Q: The target is a DinB family protein from an Ignavibacteriales bacterium, and the binder is a small designed protein. Every structure and binding effect discussed here is computed from models; none has been measured.
Target sequence: MKTRFINAYRGNTFFLMNILKDLKDEDMMLSTGESNTIGWILGHITQSRGSLLKRFNKDVEIKEIEKNFERGAIKNRGLKVNLEETLNDFSSRGEMLAKTFEEFTDEDFNKDLGIPMPGGKSDVATVLAFLTWHETFHIGQIDLIKAACGKGGIK
Starting binder sequence: GYSEEELKEMFGKYYEKVKNGNILQATIYRQIYVLEDYYEDLKKFVSEETIEEFYKLFEEALKAKTEEEKKEVVEKIISLQRKLFESLGWN

This is the structural model for those sequences.
Amino acid sequence: MKTRFINAYRGNTFFLMNILKDLKDEDMMLSTGESNTIGWILGHITQSRGSLLKRFNKDVEIKEIEKNFERGAIKNRGLKVNLEETLNDFSSRGEMLAKTFEEFTDEDFNKDLGIPMPGGKSDVATVLAFLTWHETFHIGQIDLIKAACGKGGIK
Amino acid sequence: GYSEEELKEMFGKYYEKVKNGNILQATIYRQIYVLEDYYEDLKKFVSEETIEEFYKLFEEALKAKTEEEKKEVVEKIISLQRKLFESLGWN
């Protein structure tokens, strides 16, 4: 169980770094149709990693701007997001999660995290399955927006 | 850059399709693989009809050849993802 989530978070970091390596700060404003911007989605998944780390009692710096990315936050397409800074936070938090999971026993995955979940169950294993799926789809959204805006090698 | 074992863990049976492919293909196959790998957990939150619609749209994205075709299917995928997350309270 731990290996699945370690690989998911480290793999997602690697994937996102490759997607974003040829983009700049101004590209964080890109969106298509009714989508959120690339910058908001990056901030949102970075904030999600930070929130999860705090649930595991890890010492992680949460920045003021992250209030704009929380679940239920008011959408702000004009919000300026620093690409390098936010991606660095995403990457460092992914490594902190991976190192946290390396220390977990099977019992740790059964503990209740006390997070509201769609199915009502909030044990560690259930939360991580949902959050890695959620993060993976958001990374997919970033790449799809990039492609739709002519940045991702559509031509 | 990643080890073969790490890529196989990320992509499962789709590893052979993505190891020499472009990023967008890899991103699409990653989403397909996650839907398959997490299916038993996801069907507790997401209807089978919605999951099948994602599969259909991801396959359309892989087959799209023109810029207009790619943009149209990409916008459909993003719209469905947004609608799903809003219905789950995770927007």
């Amino acid at each position: 169980m731990k290996t699945r989530f370690i690989n998911a978070y480290r793999g997602n970091t690697f994937f996102l770094m490759n997607i974003l390596k040829d983009l700049k700060d101004e590209d964080m404003m890109l969106s298509t149709g009714e989508s959120n911007t690339i910058g908001w989605i990056l901030g949102h998944i970075t904030q999600s990693r930070g929130s999860l780390l705090k649930r595991f009692n890890k010492d992680v710096e949460i920045k003021e701007i992250e209030k704009n990315f929380e679940r239920g936050a008011i959408k702000n397409r004009g919000l300026k997001v620093n690409l390098e800074e936010t991606l660095n936070d995403f990457s460092s938090r992914g490594e902190m999660l991976a190192k946290t999971f390396e220390e977990f026993t099977d019992e740790d995955f059964n503990k209740d995290l006390g997070i509201p979940m769609p199915g009502g169950k909030s044990d560690v294993a259930t939360v991580l399955a949902f959050l890695t799926w959620h993060e993976t789809f958001h990374i997919g959204q970033i790449d799809l927006i990039k492609a739709a805006c002519g940045k991702g090698g559509i031509k | 850059g990643y080890s073969e074992e790490e890529l196989k863990e990320m992509f499962g049976k789709y590893y052979e399709k993505v190891k020499n492919g472009n990023i967008l293909q890899a991103t699409i196959y990653r989403q397909i693989y996650v839907l398959e790998d997490y299916y038993e957990d996801l069907k507790k939150f997401v209807s089978e009809e919605t999951i099948e619609e994602f599969y259909k749209l991801f396959e359309e994205a892989l087959k799209a050849k023109t810029e207009e075709e790619k943009k149209e299917v990409v916008e459909k995928i993003i719209s469905l993802q947004r609608k799903l997350f809003e219905s789950l309270g995770w927007n």
The first trial is Tyr38→Phe, in the binder's third helix. Could it weaken the predicted interaction with the target?

A: Yes, it likely weakens it. Tyr38 lies against the target's Arg4, Ala129, Thr132 and Trp133, and hydrogen-bonds to Thr132. Phe38 still reaches much of this surface, but without a hydroxyl it cannot make that bond, which probably explains the predicted loss. The starting design remains the best so far.

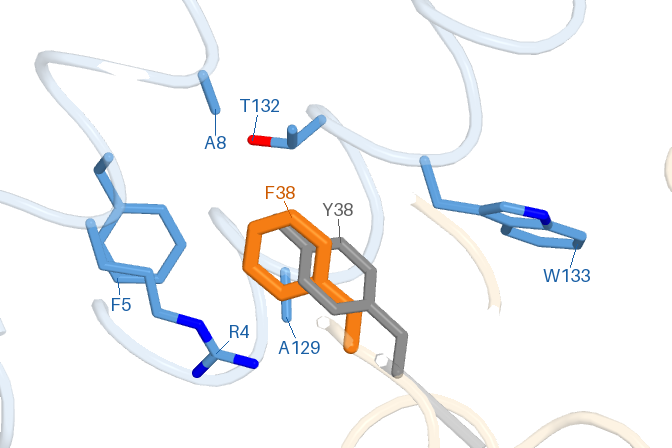
Tyr38→Phe in close-up, old side chain gray, new one orange, and target residues, including Arg4, Thr132 and Trp133, blue. These views use one predicted model apiece and draw its polar contacts as dashes; the text follows the consensus of the predictions, so the two can differ.

Q: Next, Lys71→Arg, in the fifth helix. Were the binder to carry it, how would it fare against the target relative to the best design so far?

A: Likely on par with it. Lys71 only grazes the target's Ala148, and Arg71 touches Thr32 and Ala148 just as lightly. Both side chains are long and positively charged, so the replacement presumably changes little that matters. It is not carried forward.

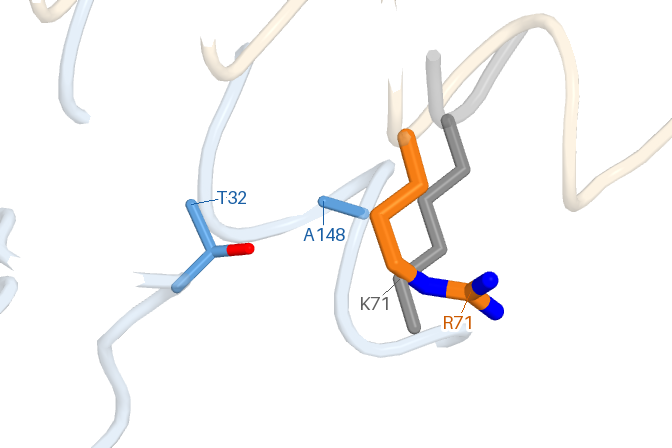
Lys71→Arg, with the target's Thr32 and Ala148.

Q: Does the Arg82→Ala variant, also in the fifth helix, bind the target more tightly in the predictions than the best design so far does?

A: No, just as tightly. Arg82 rests against the target's Glu34, an oppositely charged partner, while Ala82 has no steady contact. The likely reading is that this contact at the edge adds little to predicted binding. The starting design stays in place.

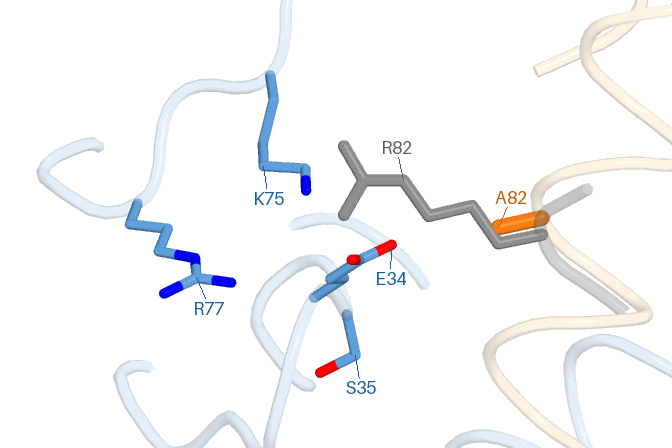
Arg82→Ala, with the target's Glu34, Ser35, Lys75 and Arg77.

Q: Ile78→Glu is another fifth-helix replacement. Does it strengthen or weaken the predicted complex with the target?

A: It weakens it. Ile78 nestles against the target's Ser35, Leu144 and Ile145. Glu78 keeps only Ser35. A charged side chain is a poor match for greasy Leu144 and Ile145, which probably accounts for the result. Ile78 stays.

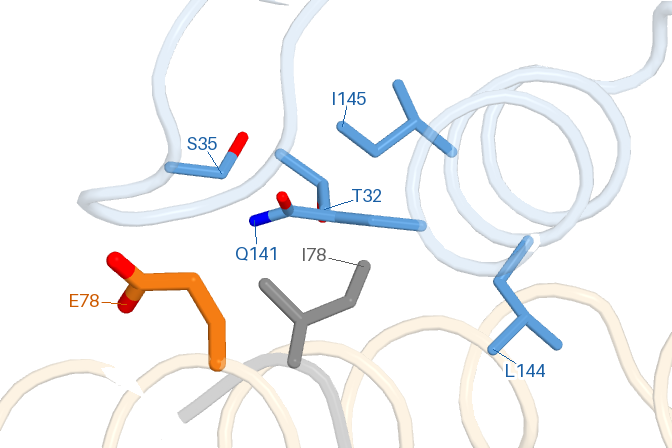
Ile78→Glu, with the target's Thr32, Ser35, Gln141, Leu144 and Ile145.

Q: Back in the third helix, could Gln31→Ile weaken the predicted interaction?

A: Unlikely; it should stay similar. Gln31 lies against the target's Phe137 without hydrogen-bonding to it. Ile31 keeps that contact and adds Gly140. Since the polar end of Gln31 has no partner on the target, swapping it for a greasy side chain probably costs nothing. The replacement is not carried forward.

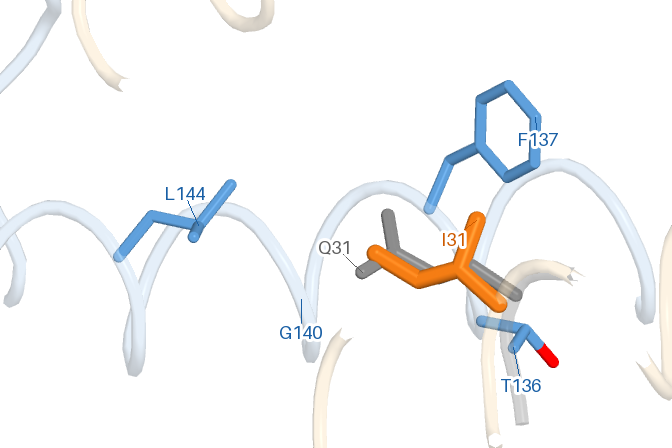
Gln31→Ile, with the target's Thr136, Phe137, Gly140 and Leu144.

Q: Were the binder to carry Asp37→Gln, in the third helix, how would it fare against the target in the predictions?

A: Likely worse than the best design so far. Asp37 forms a salt bridge with the target's Arg4, and its backbone also hydrogen-bonds to that residue. Gln37 keeps the backbone bond but, being uncharged, cannot form the salt bridge. That loss is the probable cause. Asp37 stays.

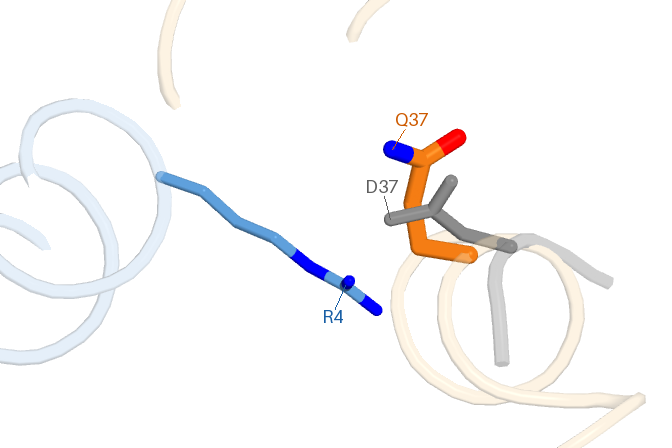
Asp37→Gln, with the target's Arg4.

Q: Phe45→Tyr falls in the loop after the third helix. Does this variant bind the target more tightly in the predictions than the best design so far does?

A: Yes, more tightly. Phe45 touches the target's Pro118, Gly119 and Phe130, whereas Tyr45 is modelled against Pro118 alone. The contacts at this position therefore don't explain the gain. Tyrosine keeps the aromatic ring and adds a polar hydroxyl, which may suit an exposed loop better. Tyr45 is carried forward, and this variant becomes the best design so far.

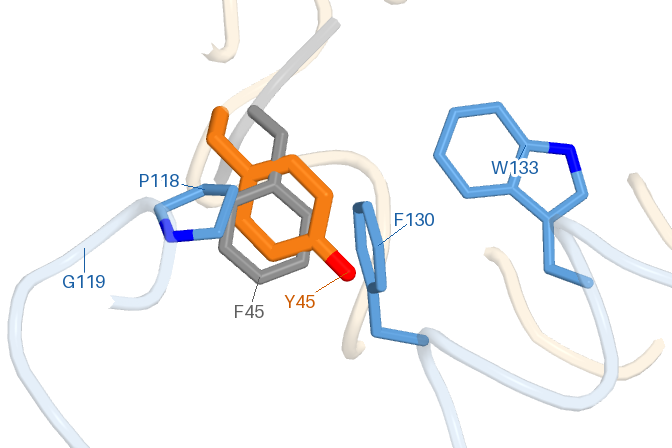
Phe45→Tyr, with the target's Pro118, Gly119, Phe130 and Trp133.

Q: With Tyr45 in place, position 37 comes up again, now as Asp37→Glu. Does it strengthen or weaken the predicted complex?

A: It weakens it. Asp37 holds the target's Arg4 in a salt bridge. Glu37 has the same charge but shows no steady contact with the target. Its side chain is longer, so the charge probably no longer sits where Arg4 can meet it. Asp37 stays.

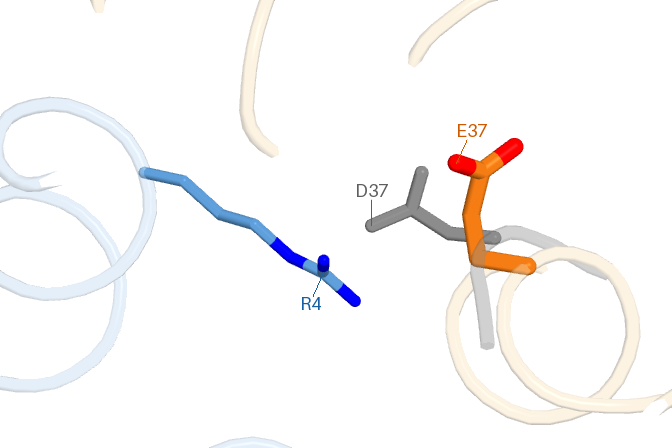
Asp37→Glu, with the target's Arg4.

Q: Tyr38→Phe returns, this time alongside Tyr45. Could it weaken the predicted interaction?

A: Yes, it likely weakens it. Tyr38 again bonds to the target's Thr132 and lies against Arg4, Ala129 and Trp133. Phe38 keeps Ala129 and Trp133 and gains Phe130, but loses Arg4 and the hydrogen bond. As before, the missing hydroxyl is the likeliest reason. Tyr38 stays.

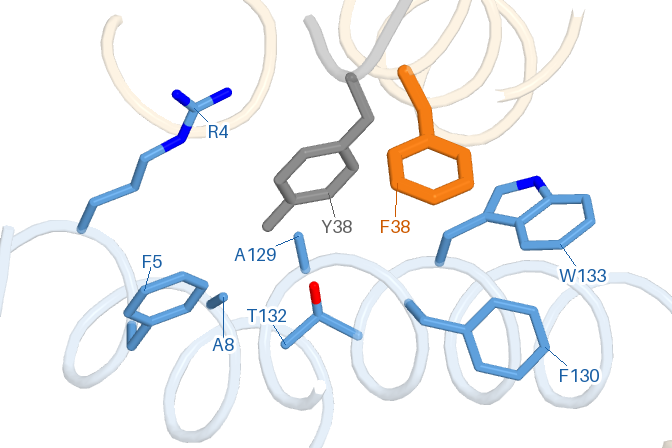
Tyr38→Phe beside Tyr45, with the target's Arg4, Phe5, Ala8, Ala129, Phe130, Thr132 and Trp133.

Q: Were the binder to carry Glu75→Ser, in the fifth helix, how would it fare against the target in the predictions?

A: Likely worse than the best design so far. Glu75 hydrogen-bonds to the target's Thr32 and to the backbone of Gly33, and lies against both residues. Ser75 has no steady contact. Serine is polar too, but probably too short to reach this loop. Glu75 stays.

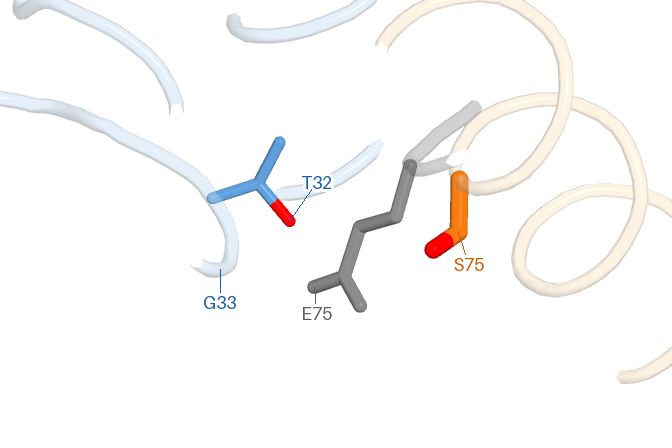
Glu75→Ser, with the target's Thr32 and Gly33.

Q: Does the Arg30→Gln variant, in the third helix, bind the target more tightly in the predictions than the best design so far does?

A: No, less tightly. Arg30 makes only light contact with the target's Asn12 and Thr136. Gln30 appears to do more, with a hydrogen bond to Asn12 and contact with Phe15 and Thr136, so the contacts here don't explain the loss. The missing positive charge may matter, though that is tentative. Arg30 stays.

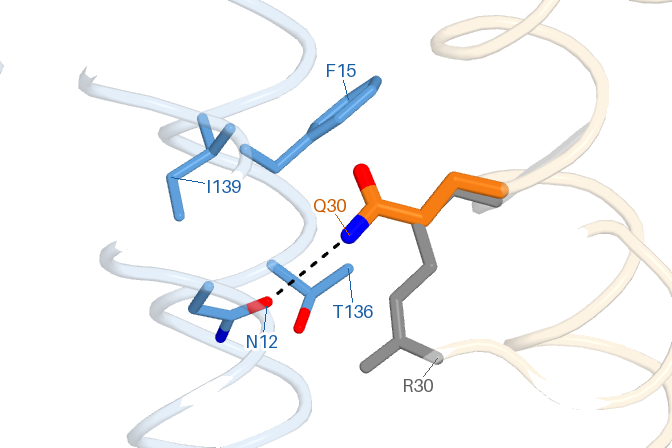
Arg30→Gln, with the target's Asn12, Phe15, Thr136 and Ile139.

Q: Does Val34→Met, one turn further along the same helix, strengthen or weaken the predicted complex?

A: It does neither. Val34 lies against the target's Trp133 and Thr136; Met34 keeps both and adds Thr132. Both side chains are greasy, which probably explains why the swap is tolerated. Nearby, the salt bridge to the target's Arg4 passes from the binder's Asp37 to its Asp41. The replacement is not carried forward.

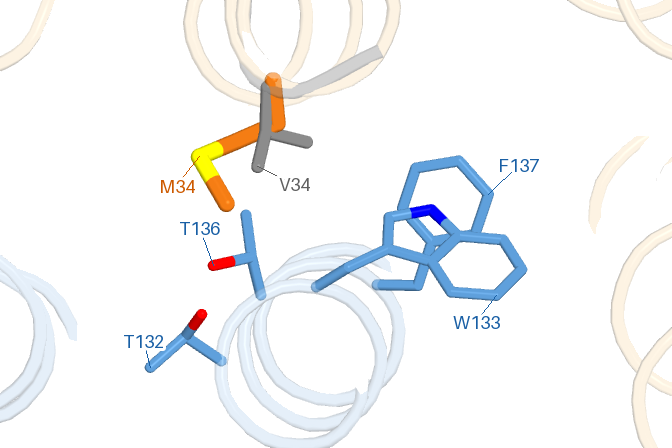
Val34→Met, with the target's Thr132, Trp133, Thr136 and Phe137.

Q: Could Phe85→Ser, in the fifth helix, weaken the predicted interaction?

A: Yes, it likely weakens it. Phe85 lies against the target's Trp133, His134 and Phe137. Ser85 has only a faint contact with Phe137. A small polar side chain can't fill the space of an aromatic ring, which is probably the main cost. Phe85 stays.

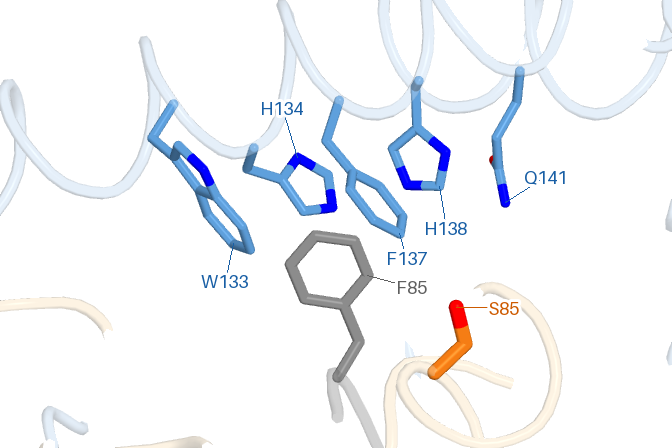
Phe85→Ser, with the target's Trp133, His134, Phe137, His138 and Gln141.

Q: Were the binder to carry Asn91→Gln, at its very last residue, how would it fare against the target in the predictions?

A: Likely on par with the best design so far. The side chain of Asn91 hydrogen-bonds to the backbone of the target's Gly72, and its own backbone bonds to His134 and His138. Gln91 keeps the Gly72 and His138 bonds, and contact with Trp40, but loses His134 and contact with His44. The two side chains carry the same polar group, which probably lets one stand in for the other. Asn91 stays.

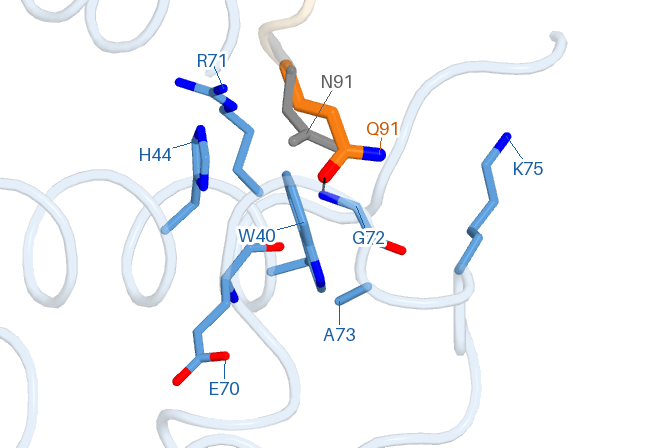
Asn91→Gln, with target residues including Trp40, His44, Arg71 and Gly72.

Q: Position 30 is changed again, now as Arg30→His. Does this variant bind the target more tightly in the predictions than the best design so far does?

A: No, far less tightly. His30 sits against the target's Phe15 in place of Arg30's light contacts with Asn12 and Thr136. Elsewhere, the binder's Val34 loses contact with Trp133, and Asp41 replaces Asp37 as the partner of Arg4. These shifts don't clearly explain so large a predicted drop. Histidine, like glutamine, lacks arginine's length and dependable positive charge, which may contribute. Arg30 stays.

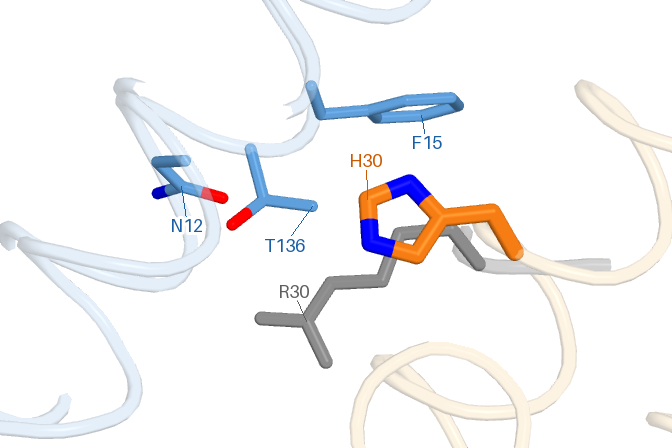
Arg30→His, with the target's Asn12, Phe15 and Thr136.

Q: Does Lys71→Ser, in the fifth helix, strengthen or weaken the predicted complex?

A: It weakens it. Lys71 only brushes the target's Thr32 and Ala148, and Ser71 has no steady contact. Serine is short and uncharged, whereas arginine, which held level here, is long and positive. Length, charge or both may therefore matter, though such light contacts make this uncertain. Lys71 stays.

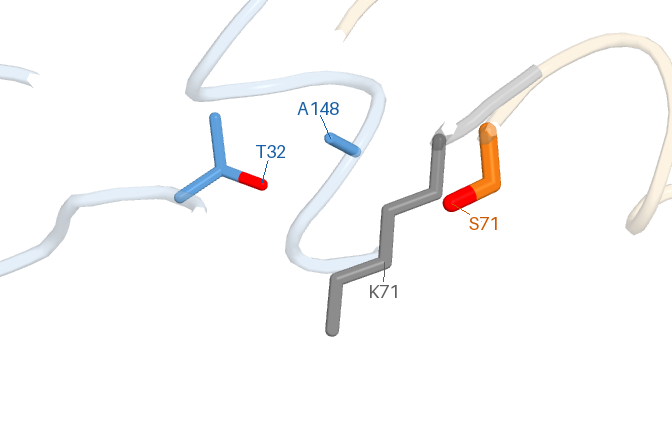
Lys71→Ser, with the target's Thr32 and Ala148.

Q: Could Glu6→Leu, in the first helix, weaken the predicted interaction?

A: Unlikely; it should strengthen it. Glu6 has no steady contact with the target, while Leu6 settles against Asn7, Gly11 and Phe14. A greasy side chain probably suits Phe14 better than a charged one does. Leu6 is carried forward together with Tyr45.

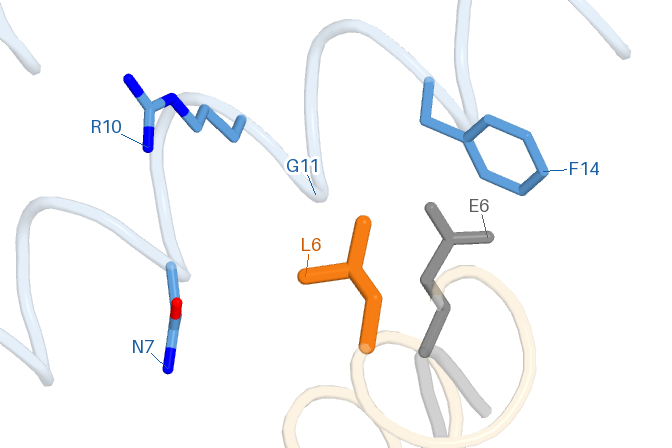
Glu6→Leu, with the target's Asn7, Arg10, Gly11 and Phe14.

Q: Which design is the overall best, then?

A: It is the starting design with Glu6→Leu/Phe45→Tyr, and it is predicted to bind far better than the start.
Final binder sequence: GYSEELLKEMFGKYYEKVKNGNILQATIYRQIYVLEDYYEDLKKYVSEETIEEFYKLFEEALKAKTEEEKKEVVEKIISLQRKLFESLGWN

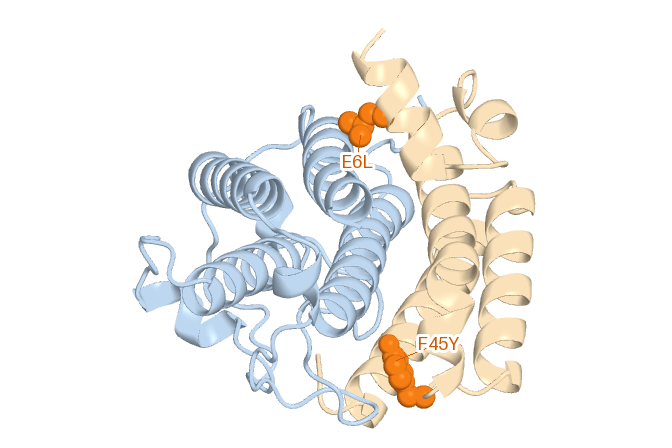
The whole final complex, target pale blue and binder pale orange, with the side chains that differ from the start as orange spheres.

Q: What does this target want from a binder?

A: The predictions favor a greasy, aromatic-rich core with well-placed polar contacts around it. Phe85 should stay large and aromatic against the target's Trp133 and Phe137, and Ile78 should stay greasy beside Ile145; serine and glutamate respectively do worse there. Position 34 accepts valine or methionine, and position 31 glutamine or isoleucine. In the first helix, leucine at position 6 makes use of the surface around Phe14.

Around that core, Asp37 suits Arg4 through both charge and length, Tyr38 needs its hydroxyl for Thr132, and Glu75 needs the reach to bond with Thr32 and Gly33. Tyrosine is favored over phenylalanine at position 45, for reasons the contacts leave open. Arginine is the safest choice at position 30, and a long, positive side chain at 71, though the causes are less certain. Positions 82 and 91 tolerate the changes tried. What to avoid is charge against the greasy patch, short side chains where reach or bulk is needed, and the loss of a polar group that has a partner on the target.